The target was a bacterial DUF4258 domain-containing protein.

Target sequence: MGTEPLGRISTDEILAVLDAGEIIEEYPEDVPYSSCLIFGYARQQRPLHIVCAPVLDEGRLIIITVYQPDPTRWEADWRRRKLR

Starting antibody Fv, numbered sequentially along each chain: VH: QVQLQQSDAELVKPGASVKISCKASGYTFTILAMHWVKQKPEQGLEWIGYIFLFPSQTKYNEKFKGKATLTADKSSSTAYMQLNSLTSEDSAVYFCKMSSPHYWGQGTTLTVSS VL: DIVMTQSQKFMSTSLGNRVSVTCKASQNVGKYVAWFQQKPGQSPKTLIYSASTRHSGVPDRFTGSGSGTDFTLTINNVQSEDLAEYFCQQSGGFRVTFGGGTKLEIK

Structure prediction before any mutation:
């Protein structure tokens, strides 16, 4: 993972958001797997976005990317994109 | 041997709620998604939704939003489906099914009778 | 929703024959199709997943094929215990849908 505000994103932060987070967008046309965007707070109220692909037939969850959402692109709730 | 053991058959009155359980056993624990499926007599299979035990994420068939609530207990490898505001249309056999490995529960018969 | 169509509701065959059950998806679902067998009075059992992978304990005479929109379950050397209803299922997106089923009769 890259450097983000509040430092690097840890494995523990990723697991916390995967466990308690919420799917806020779906990308059914993504290849090779349909993917979704999960939002949640890691420790210290750090907002994280995780793009992942649940492969139901294989019982797997593939993590594609993890980042702290950009406040210039996302509303303050971190769930709604700014319209512009 | 992997087994999905569902709770016993239920006979309930209209307007009530029930909670059906599905326990996975005989399997070294892994993260799994559990599906719930409805089958009325002599009819096909209808997908209700799934729940991942980790992450604790759910997805519902729109037809069952408000009717069904899916929950899980990771420590006991048990998934639950609660059905609310029961009517005779909810009388069916309900199955749980693992996404992978692809095992089915034995079914739980729900009868809603006035 | 992605519709899974099994165009034949009933099929009849004889012991030892080869039979093919077909399933069409309304849009591309990749390889994410499973096949289930349900005998009268029983819960479904998984035969095939990921289009062509046999589930544990499934005899070699059951084979699955296809990708994209057209899928086939083939039963070679049909046995009397194959009297059942056969369902396809897609899980290529975040939603699961089932085909309507094909009942196989053995003469």
């Amino acid at each position: 993972m890259g450097t983000e505000p509040l430092g690097r994103i840890s494995t523990d932060e990723i697991l916390a958001v995967l466990d308690a987070g919420e799917i806020i967008e779906e990308y059914p046309e993504d290849v090779p797997y349909s993917s979704c965007l999960i939002f949640g707070y890691a420790r210290q109220q750090r907002p994280l976005h995780i793009v992942c692909a649940p492969v139901l037939d294989e019982g797997r969850l593939i993590i594609i990317t993890v980042y702290q959402p950009d406040p210039t692109r996302w509303e303050a709730d971190w769930r709604r994109r700014k319209l512009r | 041997q992997v087994q999905l053991q569902q709770s016993d058959a239920e006979l309930v009155k209209p307007g009530a709620s029930v909670k059906i359980s599905c326990k996975a056993s005989g399997y070294t624990f892994t993260i799994l998604a559990m599906h719930w499926v409805k089958q009325k007599p002599e009819q096909g299979l209808e997908w209700i939704g799934y729940i991942f035990l980790f992450p604790s994420q759910t997805k519902y068939n729109e037809k069952f939003k408000g009717k069904a609530t899916l929950t899980a207990d990771k420590s006991s490898s048990t998934a639950y489906m609660q059905l609310n505001s029961l009517t005779s249309e909810d009388s069916a056999v309900y199955f749980c099914k693992m996404s992978s490995p692809h095992y089915w529960g034995q079914g739980t018969t729900l009868t809603v009778s006035s | 929703d992605i519709v899974m169509t099994q165009s034949q509701k009933f099929m009849s065959t004889s012991l030892g024959n080869r039979v093919s059950v077909t399933c069409k998806a309304s849009q591309n679902v990749g390889k994410y199709v499973a096949w289930f067998q349900q005998k009268p009075g029983q819960s479904p059992k998984t035969l095939i997943y990921s289009a062509s992978t046999r589930h544990s304990g499934v005899p070699d005479r059951f084979t699955g094929s296809g990708s994209g929109t057209d899928f086939t379950l083939t039963i070679n050397n049909v046995q009397s215990e194959d009297l059942a209803e056969y369902f396809c299922q897609q899980s290529g997106g975040f939603r699961v849908t089932f085909g309507g089923g094909t009942k196989l009769e053995i003469k």

All structures and binding changes described here were predicted by computation, and none was confirmed by measurement.

## Mutant 1: heavy Phe54→Leu

Predicted binding, given heavy Phe54→Leu, stayed about level. In CDR-H2, the phenylalanine had packed against the target's helical Asp19, which leucine only grazed. A smaller hydrophobic side chain apparently sufficed, but the starting design remained the running best.

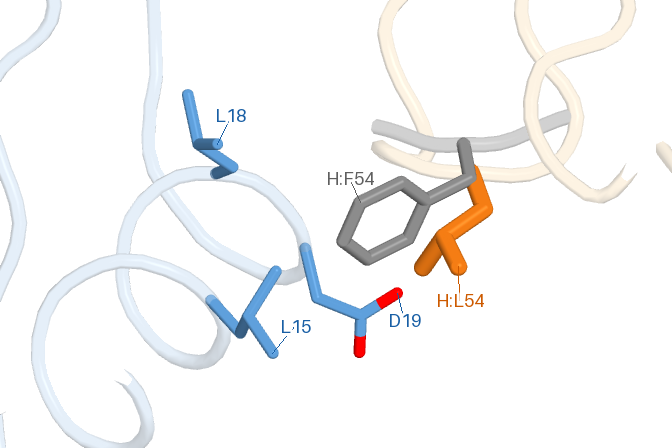
Heavy Phe54→Leu is shown with target Leu15, Leu18 and Asp19, with the old side chain gray, the new one orange and target residues blue. Only one of the repeated predictions is pictured each time, with dashes for its possible hydrogen bonds; only those that persist from model to model count as bonds in the text.

## Mutant 2: heavy Ser99→Thr

Modelled binding under heavy Ser99→Thr was impaired. This CDR-H3 serine had packed against target Leu56 and hydrogen-bonded to its backbone. Threonine kept a hydroxyl but added a methyl group, which may have crowded the site, although the mutant could not be placed reliably enough to tell.

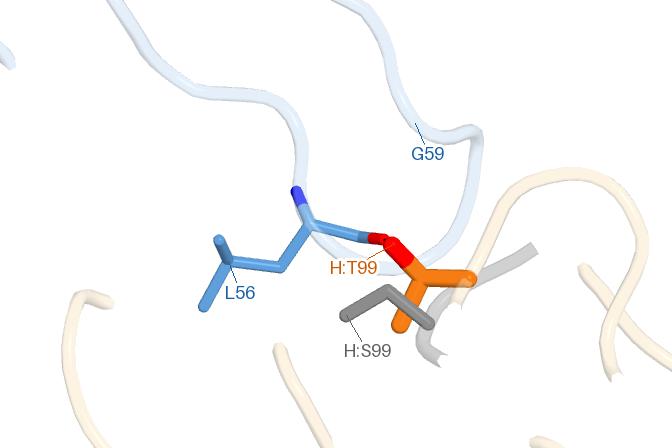
Heavy Ser99→Thr is shown with target Leu56 and Gly59.

## Mutant 3: light Phe94→Trp

Following light Phe94→Trp, the complex was predicted to be less stable. The CDR-L3 phenylalanine had rested against target Glu26, Ser34, Ser35, Cys36 and Pro54. The mutant's binding geometry was uncertain, so a poor fit of the larger indole ring was only a possible explanation.

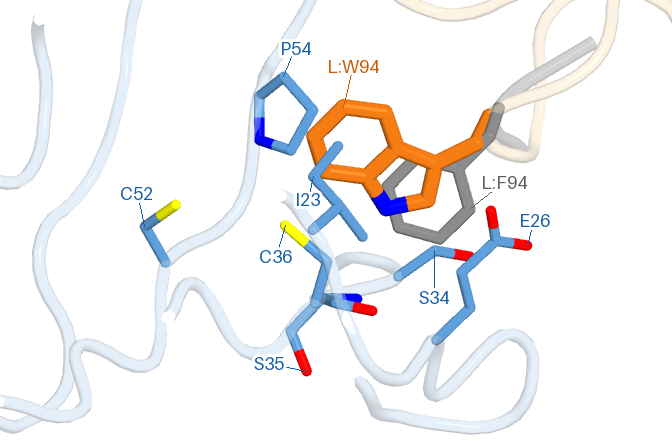
Light Phe94→Trp is shown with target residues including Glu26, Ser34, Ser35, Cys36 and Pro54.

## Mutant 4: light Ser91→Tyr

The predicted outcome of light Ser91→Tyr for engagement of the target was a large loss. The serine, in CDR-L3, had only brushed target Leu56 and Asp57. No dependable arrangement emerged for tyrosine, whose ring may have needed more space than was available.

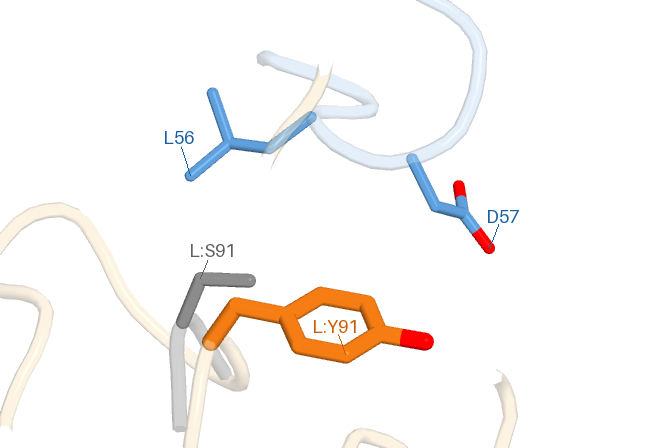
Light Ser91→Tyr is shown with target Leu56 and Asp57.

## Mutant 5: heavy Phe52→Met

With heavy Phe52→Met, the predicted affinity rose. The CDR-H2 phenylalanine had packed against target Pro54 and Leu56, whereas methionine kept only Pro54. Nearby, heavy Phe54 gained contact with target Leu18, heavy Pro55 reached target Ile38, and heavy Gln57 hydrogen-bonded to target Glu26.

The flexible methionine may have let the loop settle more closely. That seemed to outweigh losing the salt bridge from heavy Lys74 to target Asp19 and the hydrogen bonds from light Ser50 to target Asp57. This mutant became the running best.

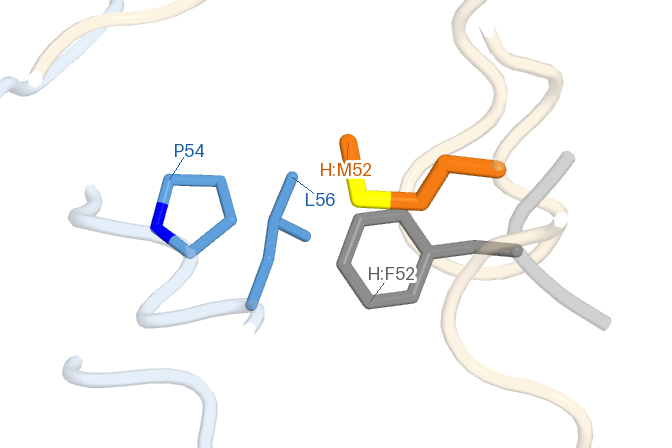
Heavy Phe52→Met is shown with target Pro54 and Leu56.

## Mutant 6: heavy Tyr50→Glu

Computed binding, given heavy Tyr50→Glu, dropped. The CDR-H2 tyrosine had packed against target Leu56, but glutamate made only glancing contact, and the salt bridge between heavy Lys59 and target Glu26 disappeared. A carboxylate was probably a poor substitute for a ring beside leucine, even though heavy Met52 now reached that residue.

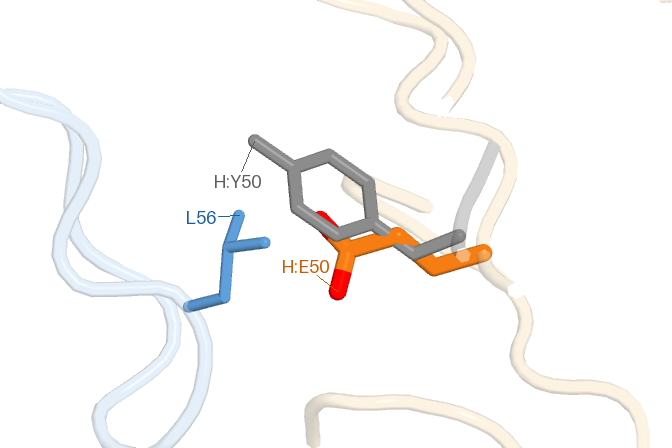
Heavy Tyr50→Glu is shown with target Leu56.

## Mutant 7: heavy Ser99→Asn

Binding under heavy Ser99→Asn was predicted to be impaired. Serine's packing against target Leu56 gave way to faint contact with Leu56 and Asp57, and light Gly93 lost its backbone hydrogen bond to target Ser34. Hydrogen bonds gained by heavy Ser100 and light Ser50 did not appear to compensate. Like threonine, asparagine may have been too large for this position.

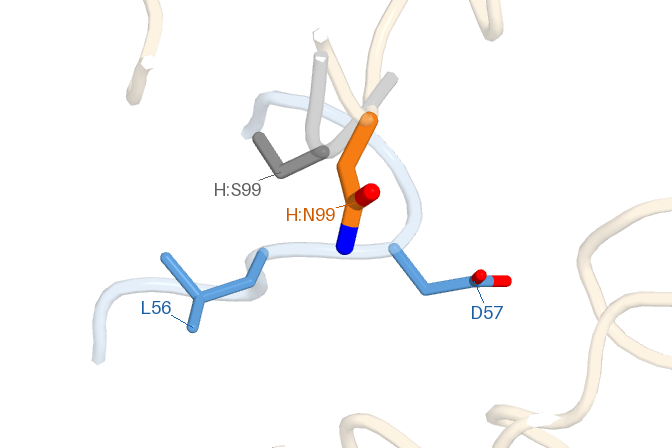
Heavy Ser99→Asn is shown with target Leu56 and Asp57.

## Mutant 8: heavy Phe54→Leu with Met52

Following heavy Phe54→Leu, now in the Met52 background, the modelled complex was about equally stable. Here phenylalanine had covered target Leu15, Leu18, Asp19 and Leu61. Leucine retained Leu18 and Asp19, while heavy Pro55 gained packing against target Pro54. Aromaticity again seemed dispensable, but the running best kept its phenylalanine.

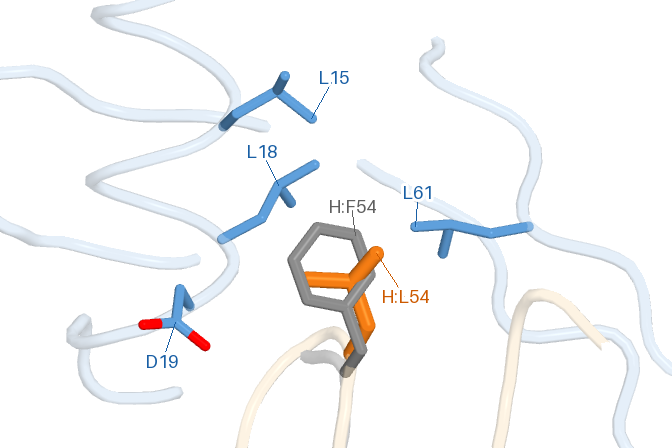
Heavy Phe54→Leu is shown with target Leu15, Leu18, Asp19 and Leu61.

## Mutant 9: light Gly92→Ser

The computed outcome of light Gly92→Ser for engagement of the target was an improvement. The CDR-L3 glycine had just grazed target Ser34, and serine made no persistent contact. Heavy Lys74 regained its salt bridge to target Asp19, while light Tyr32 lost contact with target Asp57 and light Phe94 with target Cys36.

These contacts did not clearly explain the gain, though replacing glycine may have stiffened the loop. The mutation joined heavy Met52 in the running best.

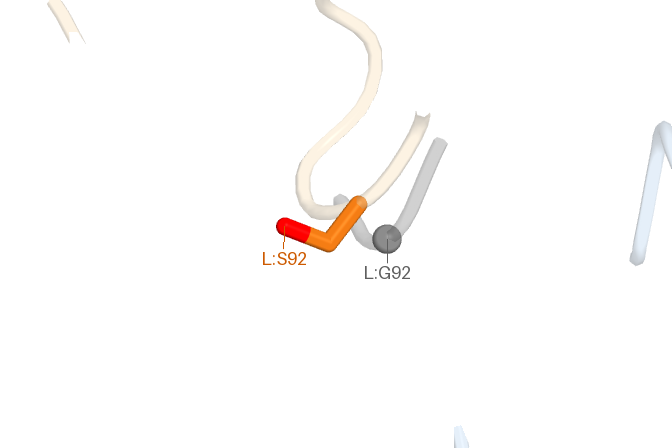
Light Gly92→Ser is shown, with no target residue close enough to be drawn.

## Mutant 10: light Tyr32→Ser

With light Tyr32→Ser, the expected affinity rose. In CDR-L1, the tyrosine had packed against target Tyr33, whereas serine only skimmed target Asp57. Target Glu58 exchanged its salt bridge with light Lys31 for a hydrogen bond with light Ser50. Removing the ring may have let this acidic stretch sit better against the light chain. The mutation was carried into the running best.

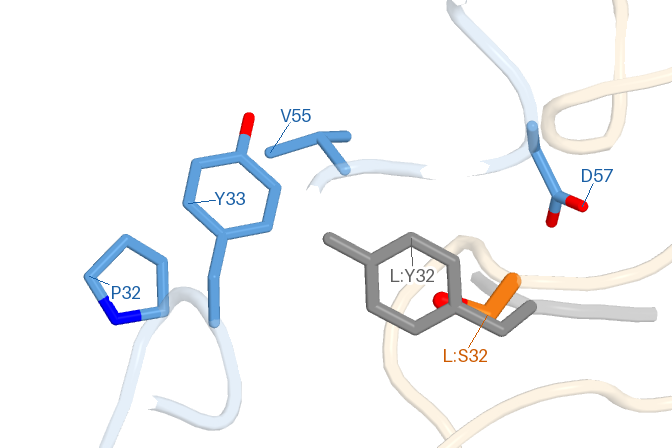
Light Tyr32→Ser is shown with target Pro32, Tyr33, Val55 and Asp57.

## Mutant 11: heavy Phe54→Gly

Predicted binding, given heavy Phe54→Gly, dropped sharply. Packing against target Leu15, Leu18, Asp19 and Leu61 dwindled to marginal contact with Leu18 and Asp19. Heavy Ile31, Met52 and Pro55 also came away from target Arg60, Pro54 and Leu61, respectively. Since leucine had been tolerated, this largely hydrophobic patch seemed to need nonpolar bulk, and glycine may also have loosened the loop.

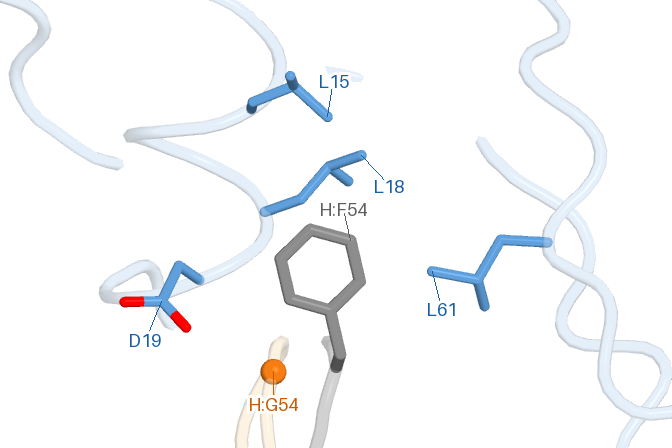
Heavy Phe54→Gly is shown with target Leu15, Leu18, Asp19 and Leu61.

## Mutant 12: heavy Ser99→Tyr

Modelled binding under heavy Ser99→Tyr was severely impaired. Tyrosine packed against target Leu56 and Asp57 but lacked serine's hydrogen bond to the Leu56 backbone. In CDR-H1, heavy Ile31 lost target Arg60 and Leu61, and heavy Ala33 lost target Leu56. The ring probably displaced the target from that loop, consistent with the cost of every larger residue tried here.

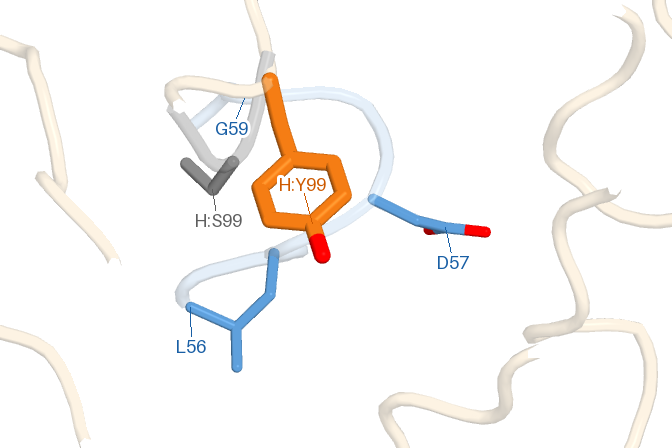
Heavy Ser99→Tyr is shown with target Leu56, Asp57 and Gly59.

## Mutant 13: heavy Tyr50→Trp

Following heavy Tyr50→Trp, the computed complex was less stable. Both rings packed against target Leu56, but neighbouring contacts shifted. Heavy Gln57 traded its hydrogen bond to target Glu26 for one to the target Gly21 backbone, and light Phe94 lost target Pro28. Together with the glutamate mutant, this suggested that both the size and the chemistry of tyrosine suited the site.

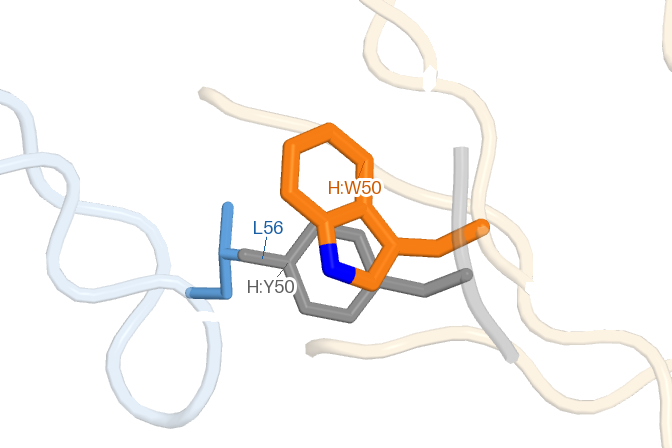
Heavy Tyr50→Trp is shown with target Leu56.

## Mutant 14: light Ser91→Arg

The modelled outcome of light Ser91→Arg for engagement of the target was a large loss. In the running best, serine hydrogen-bonded to target Asp57. Arginine packed against that aspartate and formed a salt bridge with it, while light Ser50 lost its hydrogen bond to target Glu58. As with tyrosine, bulk was the likely problem, and a complementary charge did not seem to offset it.

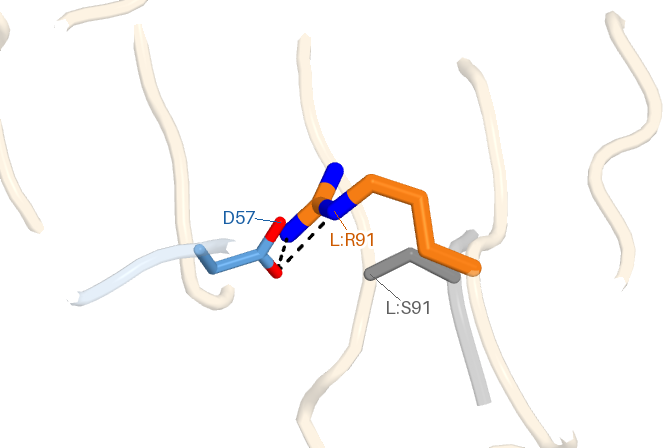
Light Ser91→Arg is shown with target Asp57.

## Mutant 15: light Tyr49→Asp

With light Tyr49→Asp, the predicted affinity fell steeply. This framework tyrosine had made only slight contact with target Asp57, and aspartate made no lasting contact. Heavy Ile31 and Ala33 lost their packing against target Arg60, Leu61 and Leu56. The new negative charge may have repelled target Asp57 and Glu58, or the ring may have been supporting the neighbouring loops.

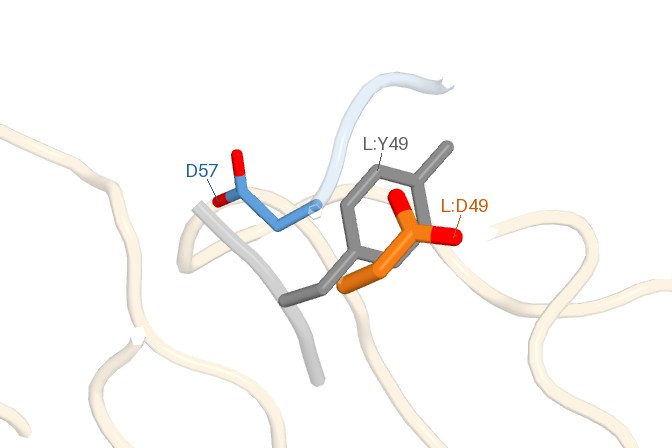
Light Tyr49→Asp is shown with target Asp57.

## Mutant 16: heavy Ser100→Asn

Expected binding, given heavy Ser100→Asn, stayed roughly level. The CDR-H3 serine had packed against target Glu58. Asparagine kept that contact, extended to target Asp57 and Gly59, and hydrogen-bonded to the Asp57 backbone. The cost of stripping water from the amide may have cancelled these additions, and the running best kept serine.

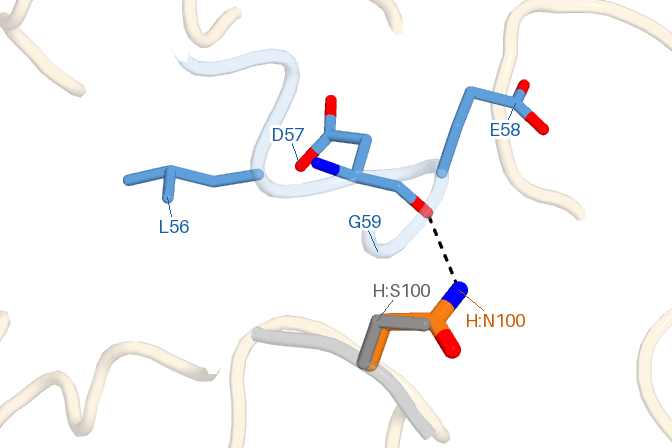
Heavy Ser100→Asn is shown with target Leu56, Asp57, Glu58 and Gly59.

## The final design

The best design overall was mutant 10, which combined heavy Phe52→Met, light Gly92→Ser and light Tyr32→Ser. It was predicted to bind far better than the starting antibody, with moderate confidence in the modelled interface.

Final sequence: VH: QVQLQQSDAELVKPGASVKISCKASGYTFTILAMHWVKQKPEQGLEWIGYIMLFPSQTKYNEKFKGKATLTADKSSSTAYMQLNSLTSEDSAVYFCKMSSPHYWGQGTTLTVSS VL: DIVMTQSQKFMSTSLGNRVSVTCKASQNVGKSVAWFQQKPGQSPKTLIYSASTRHSGVPDRFTGSGSGTDFTLTINNVQSEDLAEYFCQQSSGFRVTFGGGTKLEIK

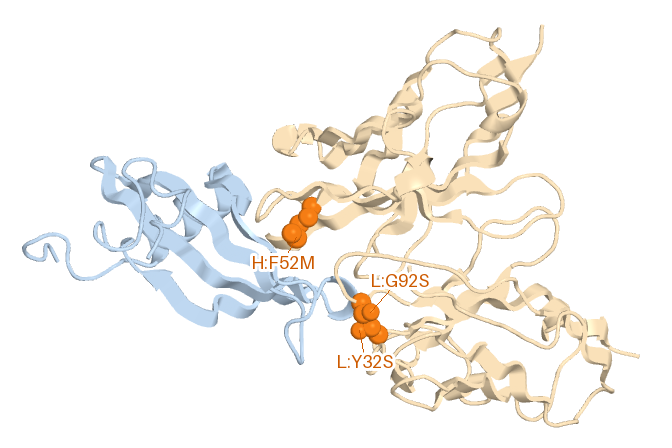
The whole final complex is shown with the target pale blue, the binder pale orange and the side chains that differ from the start as orange spheres.

## What the predictions favored

The predictions favored nonpolar packing of the right size. Target Leu56 lay against heavy Ala33, Tyr50 and Ser99, and tyrosine at heavy 50 outperformed both glutamate and tryptophan. Target Pro54 was met by heavy Met52 and light Phe94, which were preferred to the larger phenylalanine and tryptophan, respectively. The patch around target Leu15, Leu18 and Leu61 called for a substantial hydrophobic residue at heavy 54, either phenylalanine or leucine.

Along target Leu56 to Glu58, small polar side chains fared best. Serine was preferred at heavy 99 and light 91, where it formed hydrogen bonds, and at light 32, while heavy 100 accepted serine or asparagine. Serine also surpassed glycine at light 92 without steady target contact. Heavy Gln57 and Lys59 paired with target Glu26, heavy Lys74 with target Asp19, and heavy His102 with target Asp57, although these partners were never mutated.

The predictions argued most strongly against bulk at heavy 99 or light 91, glycine at heavy 54, and aspartate at light 49. An added contact, even a salt bridge, was no guarantee of better predicted binding when the surrounding interface shifted.